User: The target is bacterial phosphoribosylglycinamide formyltransferase, an enzyme of purine synthesis.

Target sequence: MCSVLQRRVPPRIVVLASGNGSNFEAIVNAARSGELSAEIQMLLVDRNCYAIERAKKLQIPWERLEKPWAESLKKRLEELNPDLVVLAGFMRILPAEIVERWKWKIVNIHPSLLPAFPGTHAIEKAYEYGVKVTGITIHFVDEGVDTGPIIFQKAVEIKKDWSLERLEEEIHKIEHRYYPLVIQKVLEGKWKIEGRRVILEEDIG

Starting minibinder: MDGFVTPEEWRRMSPEEKIRVLEEDFDAANGGIRNMSPEERRILFEQLKDWFADDEDFWEEEDPEVLREARERLKRRYLGR

The two are predicted to dock like this:
Amino acid sequence: MCSVLQRRVPPRIVVLASGNGSNFEAIVNAARSGELSAEIQMLLVDRNCYAIERAKKLQIPWERLEKPWAESLKKRLEELNPDLVVLAGFMRILPAEIVERWKWKIVNIHPSLLPAFPGTHAIEKAYEYGVKVTGITIHFVDEGVDTGPIIFQKAVEIKKDWSLERLEEEIHKIEHRYYPLVIQKVLEGKWKIEGRRVILEEDIG
Amino acid sequence: MDGFVTPEEWRRMSPEEKIRVLEEDFDAANGGIRNMSPEERRILFEQLKDWFADDEDFWEEEDPEVLREARERLKRRYLGR
Repeated sequence: MCSVLQRRVPPRIVVLASGNGSNFEAIVNAARSGELSAEIQMLLVDRNCYAIERAKKLQIPWERLEKPWAESLKKRLEELNPDLVVLAGFMRILPAEIVERWKWKIVNIHPSLLPAFPGTHAIEKAYEYGVKVTGITIHFVDEGVDTGPIIFQKAVEIKKDWSLERLEEEIHKIEHRYYPLVIQKVLEGKWKIEGRRVILEEDIG
Repeated sequence: MDGFVTPEEWRRMSPEEKIRVLEEDFDAANGGIRNMSPEERRILFEQLKDWFADDEDFWEEEDPEVLREARERLKRRYLGR
């Protein structure tokens, strides 16, 4: 038997969520379809939330972090030792010590074209400001809010007859499509960082 | 701002302001509710008491009328009609 056909344990990821968990579900579905070559090791949540119900239905291990959540997260990440930590609607600011320990191993998705509209309610803020183009940003996490090096952005042109609800729907569609693809590229390791620029060797189409 | 409210700011808020903060916190964490099925929404709202009562950062448990009204407004918005 040659090594060309050896079966490998795929990279392991841990997903963090605080709420709806629709991106968590999209990531699980992508892993099961083979679009994402990764094992979803566990969902960690900081509170009771709908993401737990998704984990139960999808039969993914899950845990609610014991209070205080930050100390519990630090401990659980060391125990789980994932290849990547994926924030998917996690509403806490990660402590600097976790960010430093897991440097370049934590990704987040934000529903705007950063640096525009950082923080909460980015979709609503963009819509009410009247921008004609918004989108999503996937980035590495650093110690700031939505400030880490950008890995990928996808633009959404806002049509003149769209309601806020329609914009939200379109944003969530591209989040569910692209977050798993970007996670795959990050896990492949074919990228580098030059200053603040993340350069993928292959484009995401 | 970044969406965080200090305990001191919270204590100075009127009940209406507090309700609005609770609604905004819920909406920030639960984007895409309108794309969920009716059953998914019902399950989400069965968790509303735990949602507000369990925040250790700076929301106090102490004002049941504000928590109740925030839950009722979210229910009407997303389960009504």

Where is the site?

Reply: It spans target loops around S18–N20, R47, M91–I93 and T120–H121, plus helices bearing Y50, E165 and H172. All structures and effects here are computed predictions, not measurements, and real binding may differ.

User: Is the E56D design worth pursuing for binding?

Reply: Not for binding; it's predicted to be about unchanged, so the starting design remains the parent. Binder E56, in helix 3, lies against target K67, P68 and W69 and hydrogen-bonds to W69's backbone. The shorter aspartate only grazes K67 and R92, suggesting those contacts are dispensable.

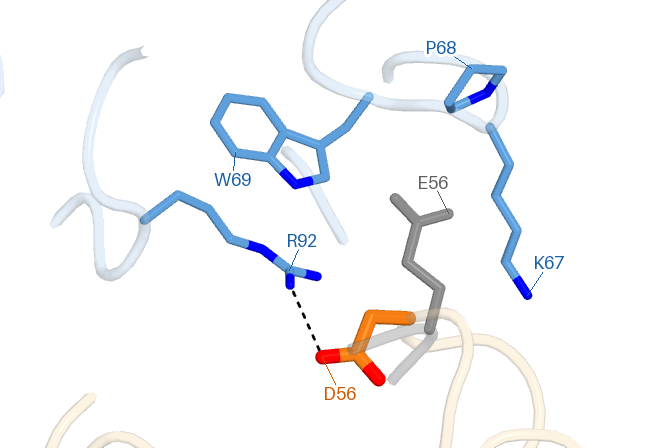
E56D near target K67, P68, W69 and R92, with the old side chain gray, the new orange and target residues blue. Throughout, dashed lines are the polar contacts of just the one model drawn; the description keeps to bonds found in a majority of the models.

User: Evaluate E40P/D57H against the parent.

Reply: It probably underperforms, and cannot be placed reliably. In the parent's helix 3, E40 rests against target Y50 and D57 forms a salt bridge with target R92. Proline can distort a helix and histidine removes the negative charge, so either could be responsible.

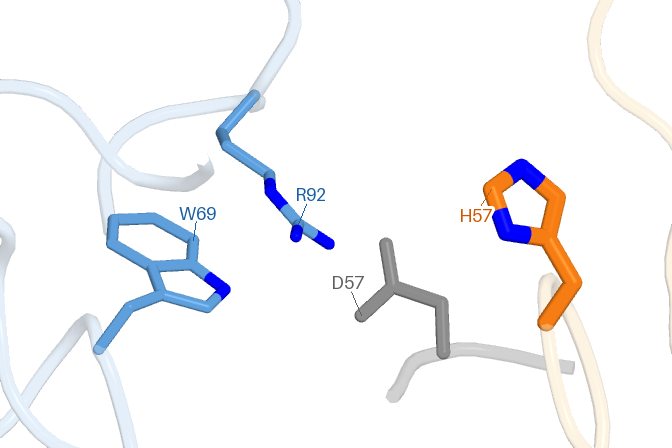
D57H laid onto the parent's pose, near target W69 and R92.

User: Does G31L push affinity up or down?

Reply: Sharply down, by prediction, with no dependable docking. Binder G31 sits in a loop, its backbone hydrogen-bonding to target N20. Leucine may be too bulky there, or unable to adopt glycine's backbone shape.

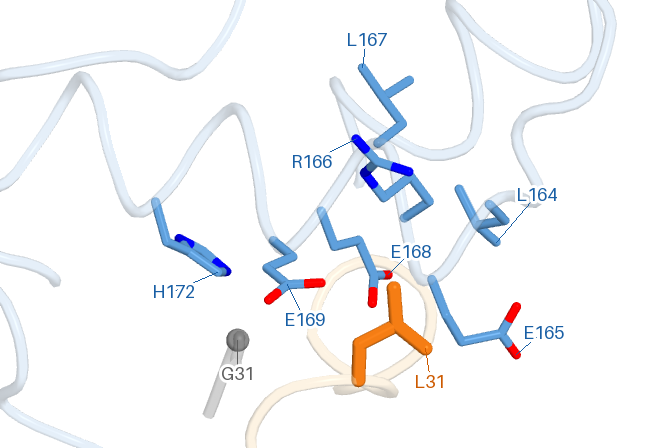
G31L laid onto the parent's pose, near target E165, E168, E169 and H172.

User: Is A28G worth pursuing?

Reply: No, it's expected to bind far worse, and its placement becomes uncertain. Binder A28, in helix 2, touches target T120. Glycine removes that methyl group and tends to loosen helices; both may matter.

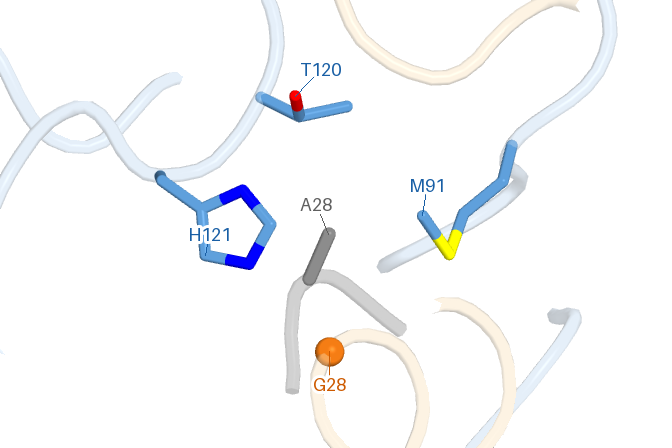
A28G near target M91, T120 and H121.

User: How does R34K compare with the parent?

Reply: It probably falls short, with no trustworthy arrangement on the target. R34, in the binder's loop, lies along target E165 and forms a salt bridge with it. Lysine keeps the charge, so arginine's reach or broad hydrogen-bonding tip may be needed.

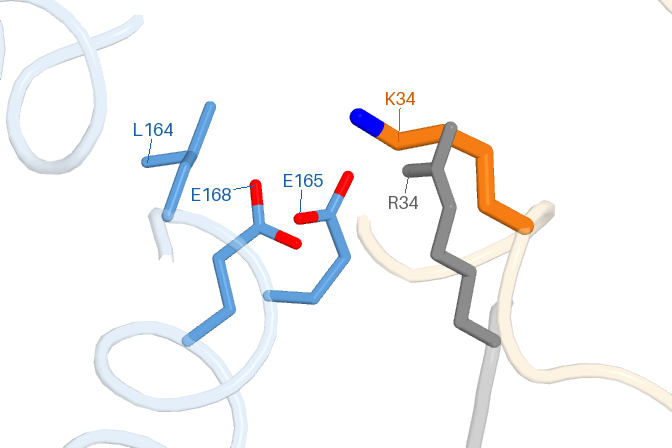
R34K near target L164, E165 and E168.

User: Which way does N30Y/W51D/D54W move affinity?

Reply: Far down, the prediction says, leaving the binder's position unresolved. In the parent, loop residue N30 hydrogen-bonds to target N20's backbone. In helix 3, W51 covers target S18, G19 and R47, while D54 pairs with target R64 and K67. All change chemistry drastically, so none can be singled out.

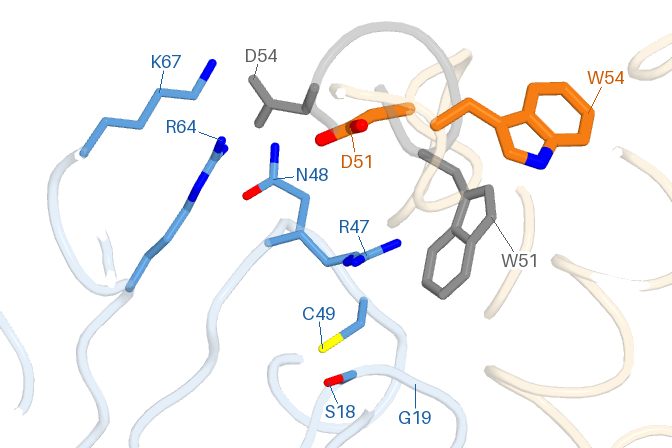
W51D/D54W laid onto the parent's pose, near target S18, G19, R47, R64 and K67.

User: Is R34E worth pursuing?

Reply: No, it's predicted to bind worse, without a reliable fit. Glutamate replaces the bridge to target E165 with a like charge. Since lysine also falls short, arginine's shape probably matters alongside its charge.

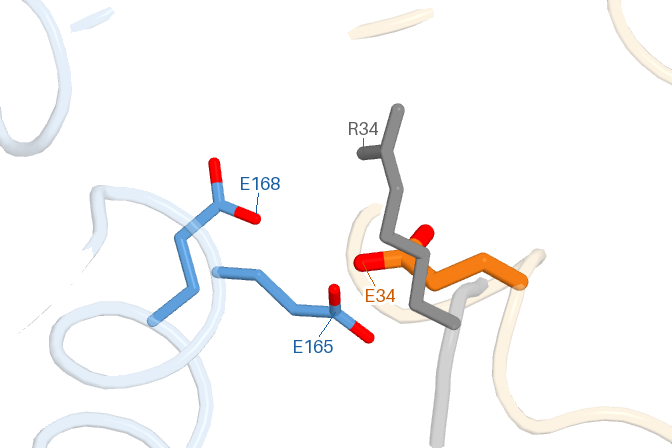
R34E near target E165 and E168.

User: Evaluate F4A against the parent.

Reply: It probably matches the parent, which stays. Binder F4, in the N-terminal loop, touches target I93, whereas alanine makes no lasting contact. Binder Q47 also loses its hydrogen bond to target Y50's backbone. Neither contact appears essential in this design.

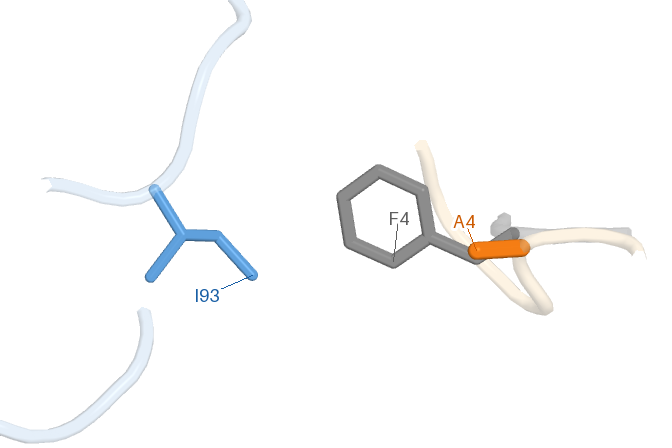
F4A near target I93.

User: I'd welcome your opinion on whether D25Q/N35S raises or lowers affinity.

Reply: It's predicted to raise it, making this the new parent. In helix 2, D25's salt bridge to target R47 gives way to glutamine brushing target M91. In the loop, serine only skims target E169, which N35 rests against.

Elsewhere, binder D2 gains a salt bridge to target K125, and binder D27 hydrogen-bonds to target H121 as binder E24 stops doing so. That rearrangement may explain the gain, but neither mutation is isolated.

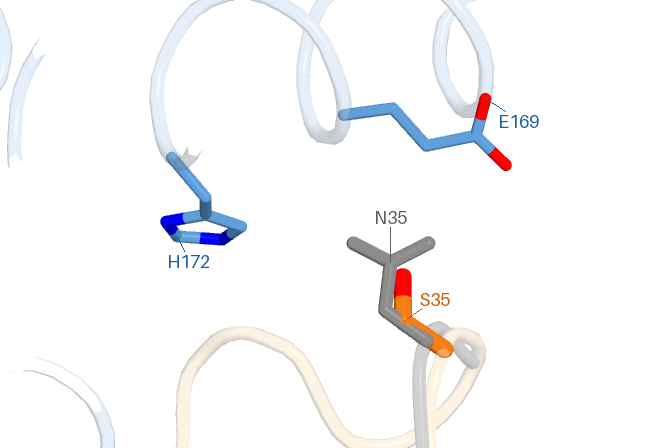
N35S near target E169 and H172.

User: Is F4A/E40Q/L44Y worth pursuing?

Reply: No, modelled binding is far worse and the docking unreliable. In the parent, F4 touches target I93, while E40 and L44 in helix 3 lie against target Y50. F4A alone is tolerated in the starting design, so suspicion falls on the Y50 patch, which a bulky tyrosine might crowd.

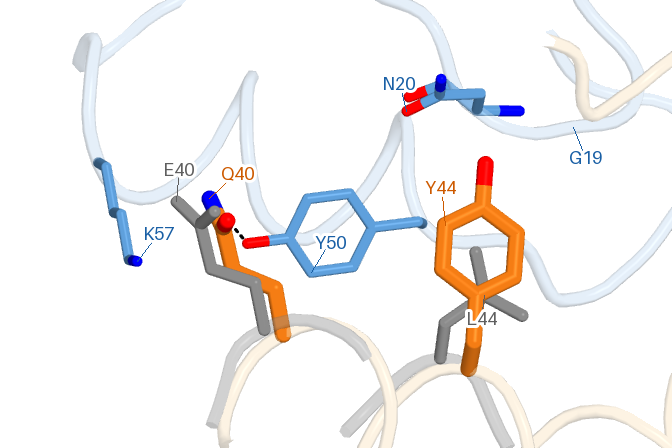
E40Q/L44Y near target G19, N20, Y50 and K57.

User: How does E24N/N30Y fare against the parent?

Reply: It probably underperforms. Asparagine at 24, in helix 2, keeps glutamate's contact with target H121. Tyrosine at 30 still meets target G19 and N20, but trades the hydrogen bond to N20's backbone for one to target Y50's. Binder W51 loses its backbone bond to target R47. The ring may shift the fit, though E24N could contribute.

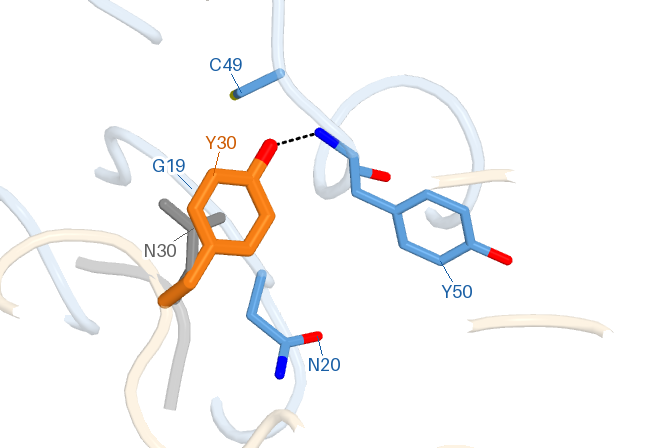
N30Y near target G19, N20, C49 and Y50.

User: Does E24N/L44K send affinity up or down?

Reply: Steeply down, by prediction, with no settled placement. Parent E24 contacts target H121, and L44 contacts target Y50. Because E24N also appears in the milder loss just discussed, a charged lysine replacing hydrophobic leucine is the likelier cause, though unproven.

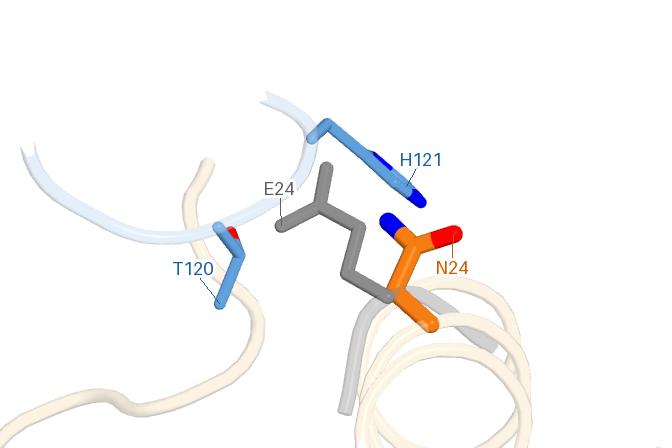
E24N laid onto the parent's pose, near target T120 and H121.

User: Is P7K/Q25M/R42E worth pursuing?

Reply: Yes, it's expected to bind better and becomes the parent. Methionine at 25 settles against target M91, which glutamine only brushes, and binder F4 now reaches M91 too. A hydrophobic cluster is a plausible explanation. Positions 7, in helix 1, and 42, in helix 3, make no persistent target contact before or after, but could help indirectly.

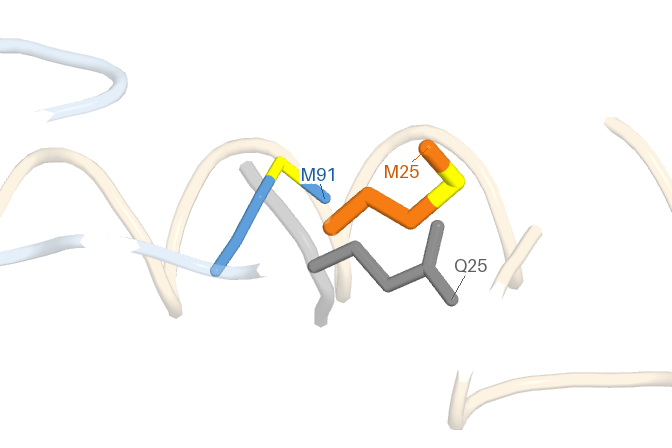
Q25M near target M91.

User: Evaluate P64E against the parent.

Reply: It probably outperforms the parent, and replaces it. Neither proline nor glutamate at this helix 4 position holds a contact with the target. Elsewhere, binder M36 gains contact with target N20, binder D27 nestles against target H121, and binder D50 hydrogen-bonds to target N48, while binder E56 releases target K67–W69. The effect seems indirect, and the contacts don't reveal its cause.

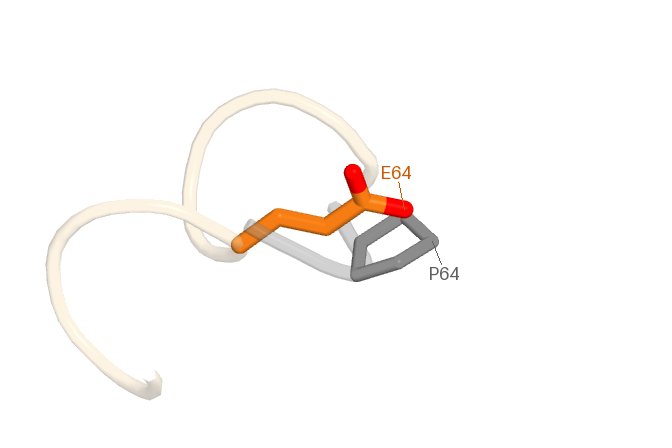
P64E, with no target residue close enough to draw.

User: Does F4V/W51F push affinity up or down?

Reply: Strongly down, as modelled. Parent F4 lies against target M91 and T120; valine merely grazes M91 and R92. Parent W51 contacts target R47, C49 and M91 and hydrogen-bonds to target S18's backbone, while phenylalanine keeps only R47. Binder D54 also loses salt bridges to target R47 and R92. New backbone bonds from the binder's N-terminus apparently don't compensate.

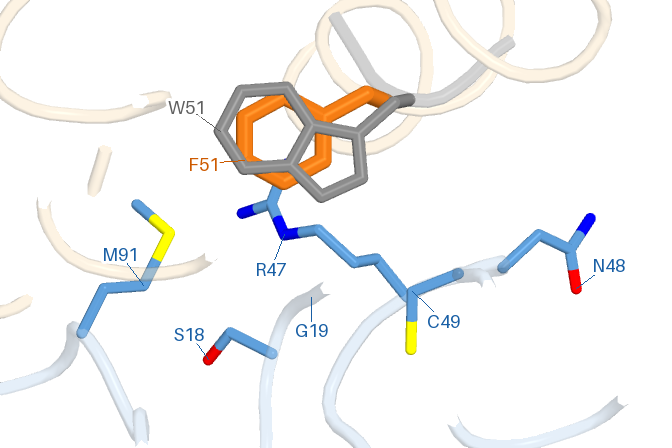
W51F, from the F4V/W51F design, near target S18, G19, R47, C49 and M91.

User: Is W51F alone worth pursuing?

Reply: No, it's predicted to bind worse. Phenylalanine retains target R47 and M91 but loses C49, and lacks tryptophan's ring NH for bonding to S18's backbone. The binder's M36 and D50 also release target N20 and N48. The drop is smaller than with F4V included, suggesting F4 helps in this setting.

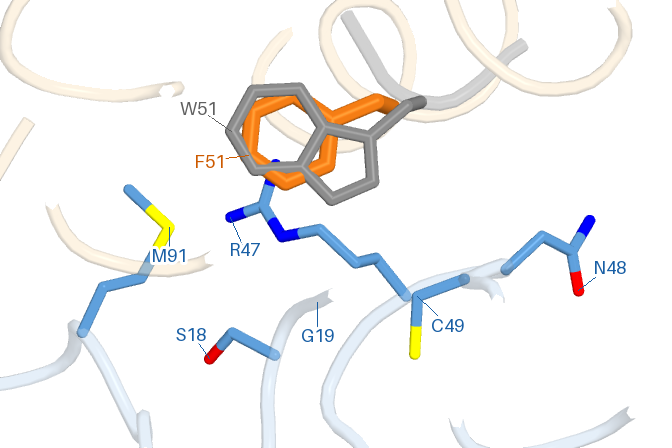
W51F near target S18, G19, R47, N48, C49 and M91.

User: Which design is best overall?

Reply: The one carrying P7K/D25M/N35S/R42E/P64E. It's predicted to bind far better than the start, with a confidently modelled interface.

Its sequence: MDGFVTKEEWRRMSPEEKIRVLEEMFDAANGGIRSMSPEEREILFEQLKDWFADDEDFWEEEDEEVLREARERLKRRYLGR

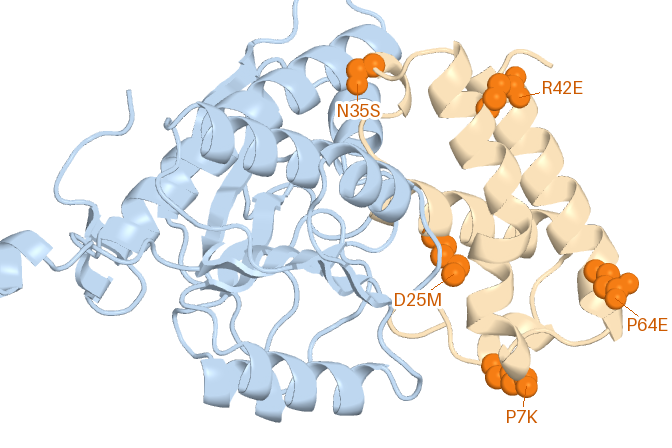
The final complex, target pale blue and binder pale orange, with side chains that differ from the start as orange spheres.

User: What does this target want from a binder?

Reply: The predictions favor a compact stretch against target T120 and N20, with alanine at binder position 28 and glycine at 31. They favor arginine at 34 for target E165 and E168, and tryptophan at 51 to span R47, C49 and M91 while bonding to S18. Single mutations support each of these, and also glutamate over proline at 64, away from the interface.

With less certainty, they favor hydrophobic M25 and F4 around target M91, L44 against target Y50, and N30 bonding to target N20's backbone. In the best design, binder D27 also bonds to target H121, and acidic D54 and D55 face the target's arginines, though not every salt bridge needs preserving, as position 25 shows.

They disfavor glycine at 28, leucine at 31, lysine or glutamate at 34, phenylalanine at 51 and, tentatively, a bulky or charged replacement at 44.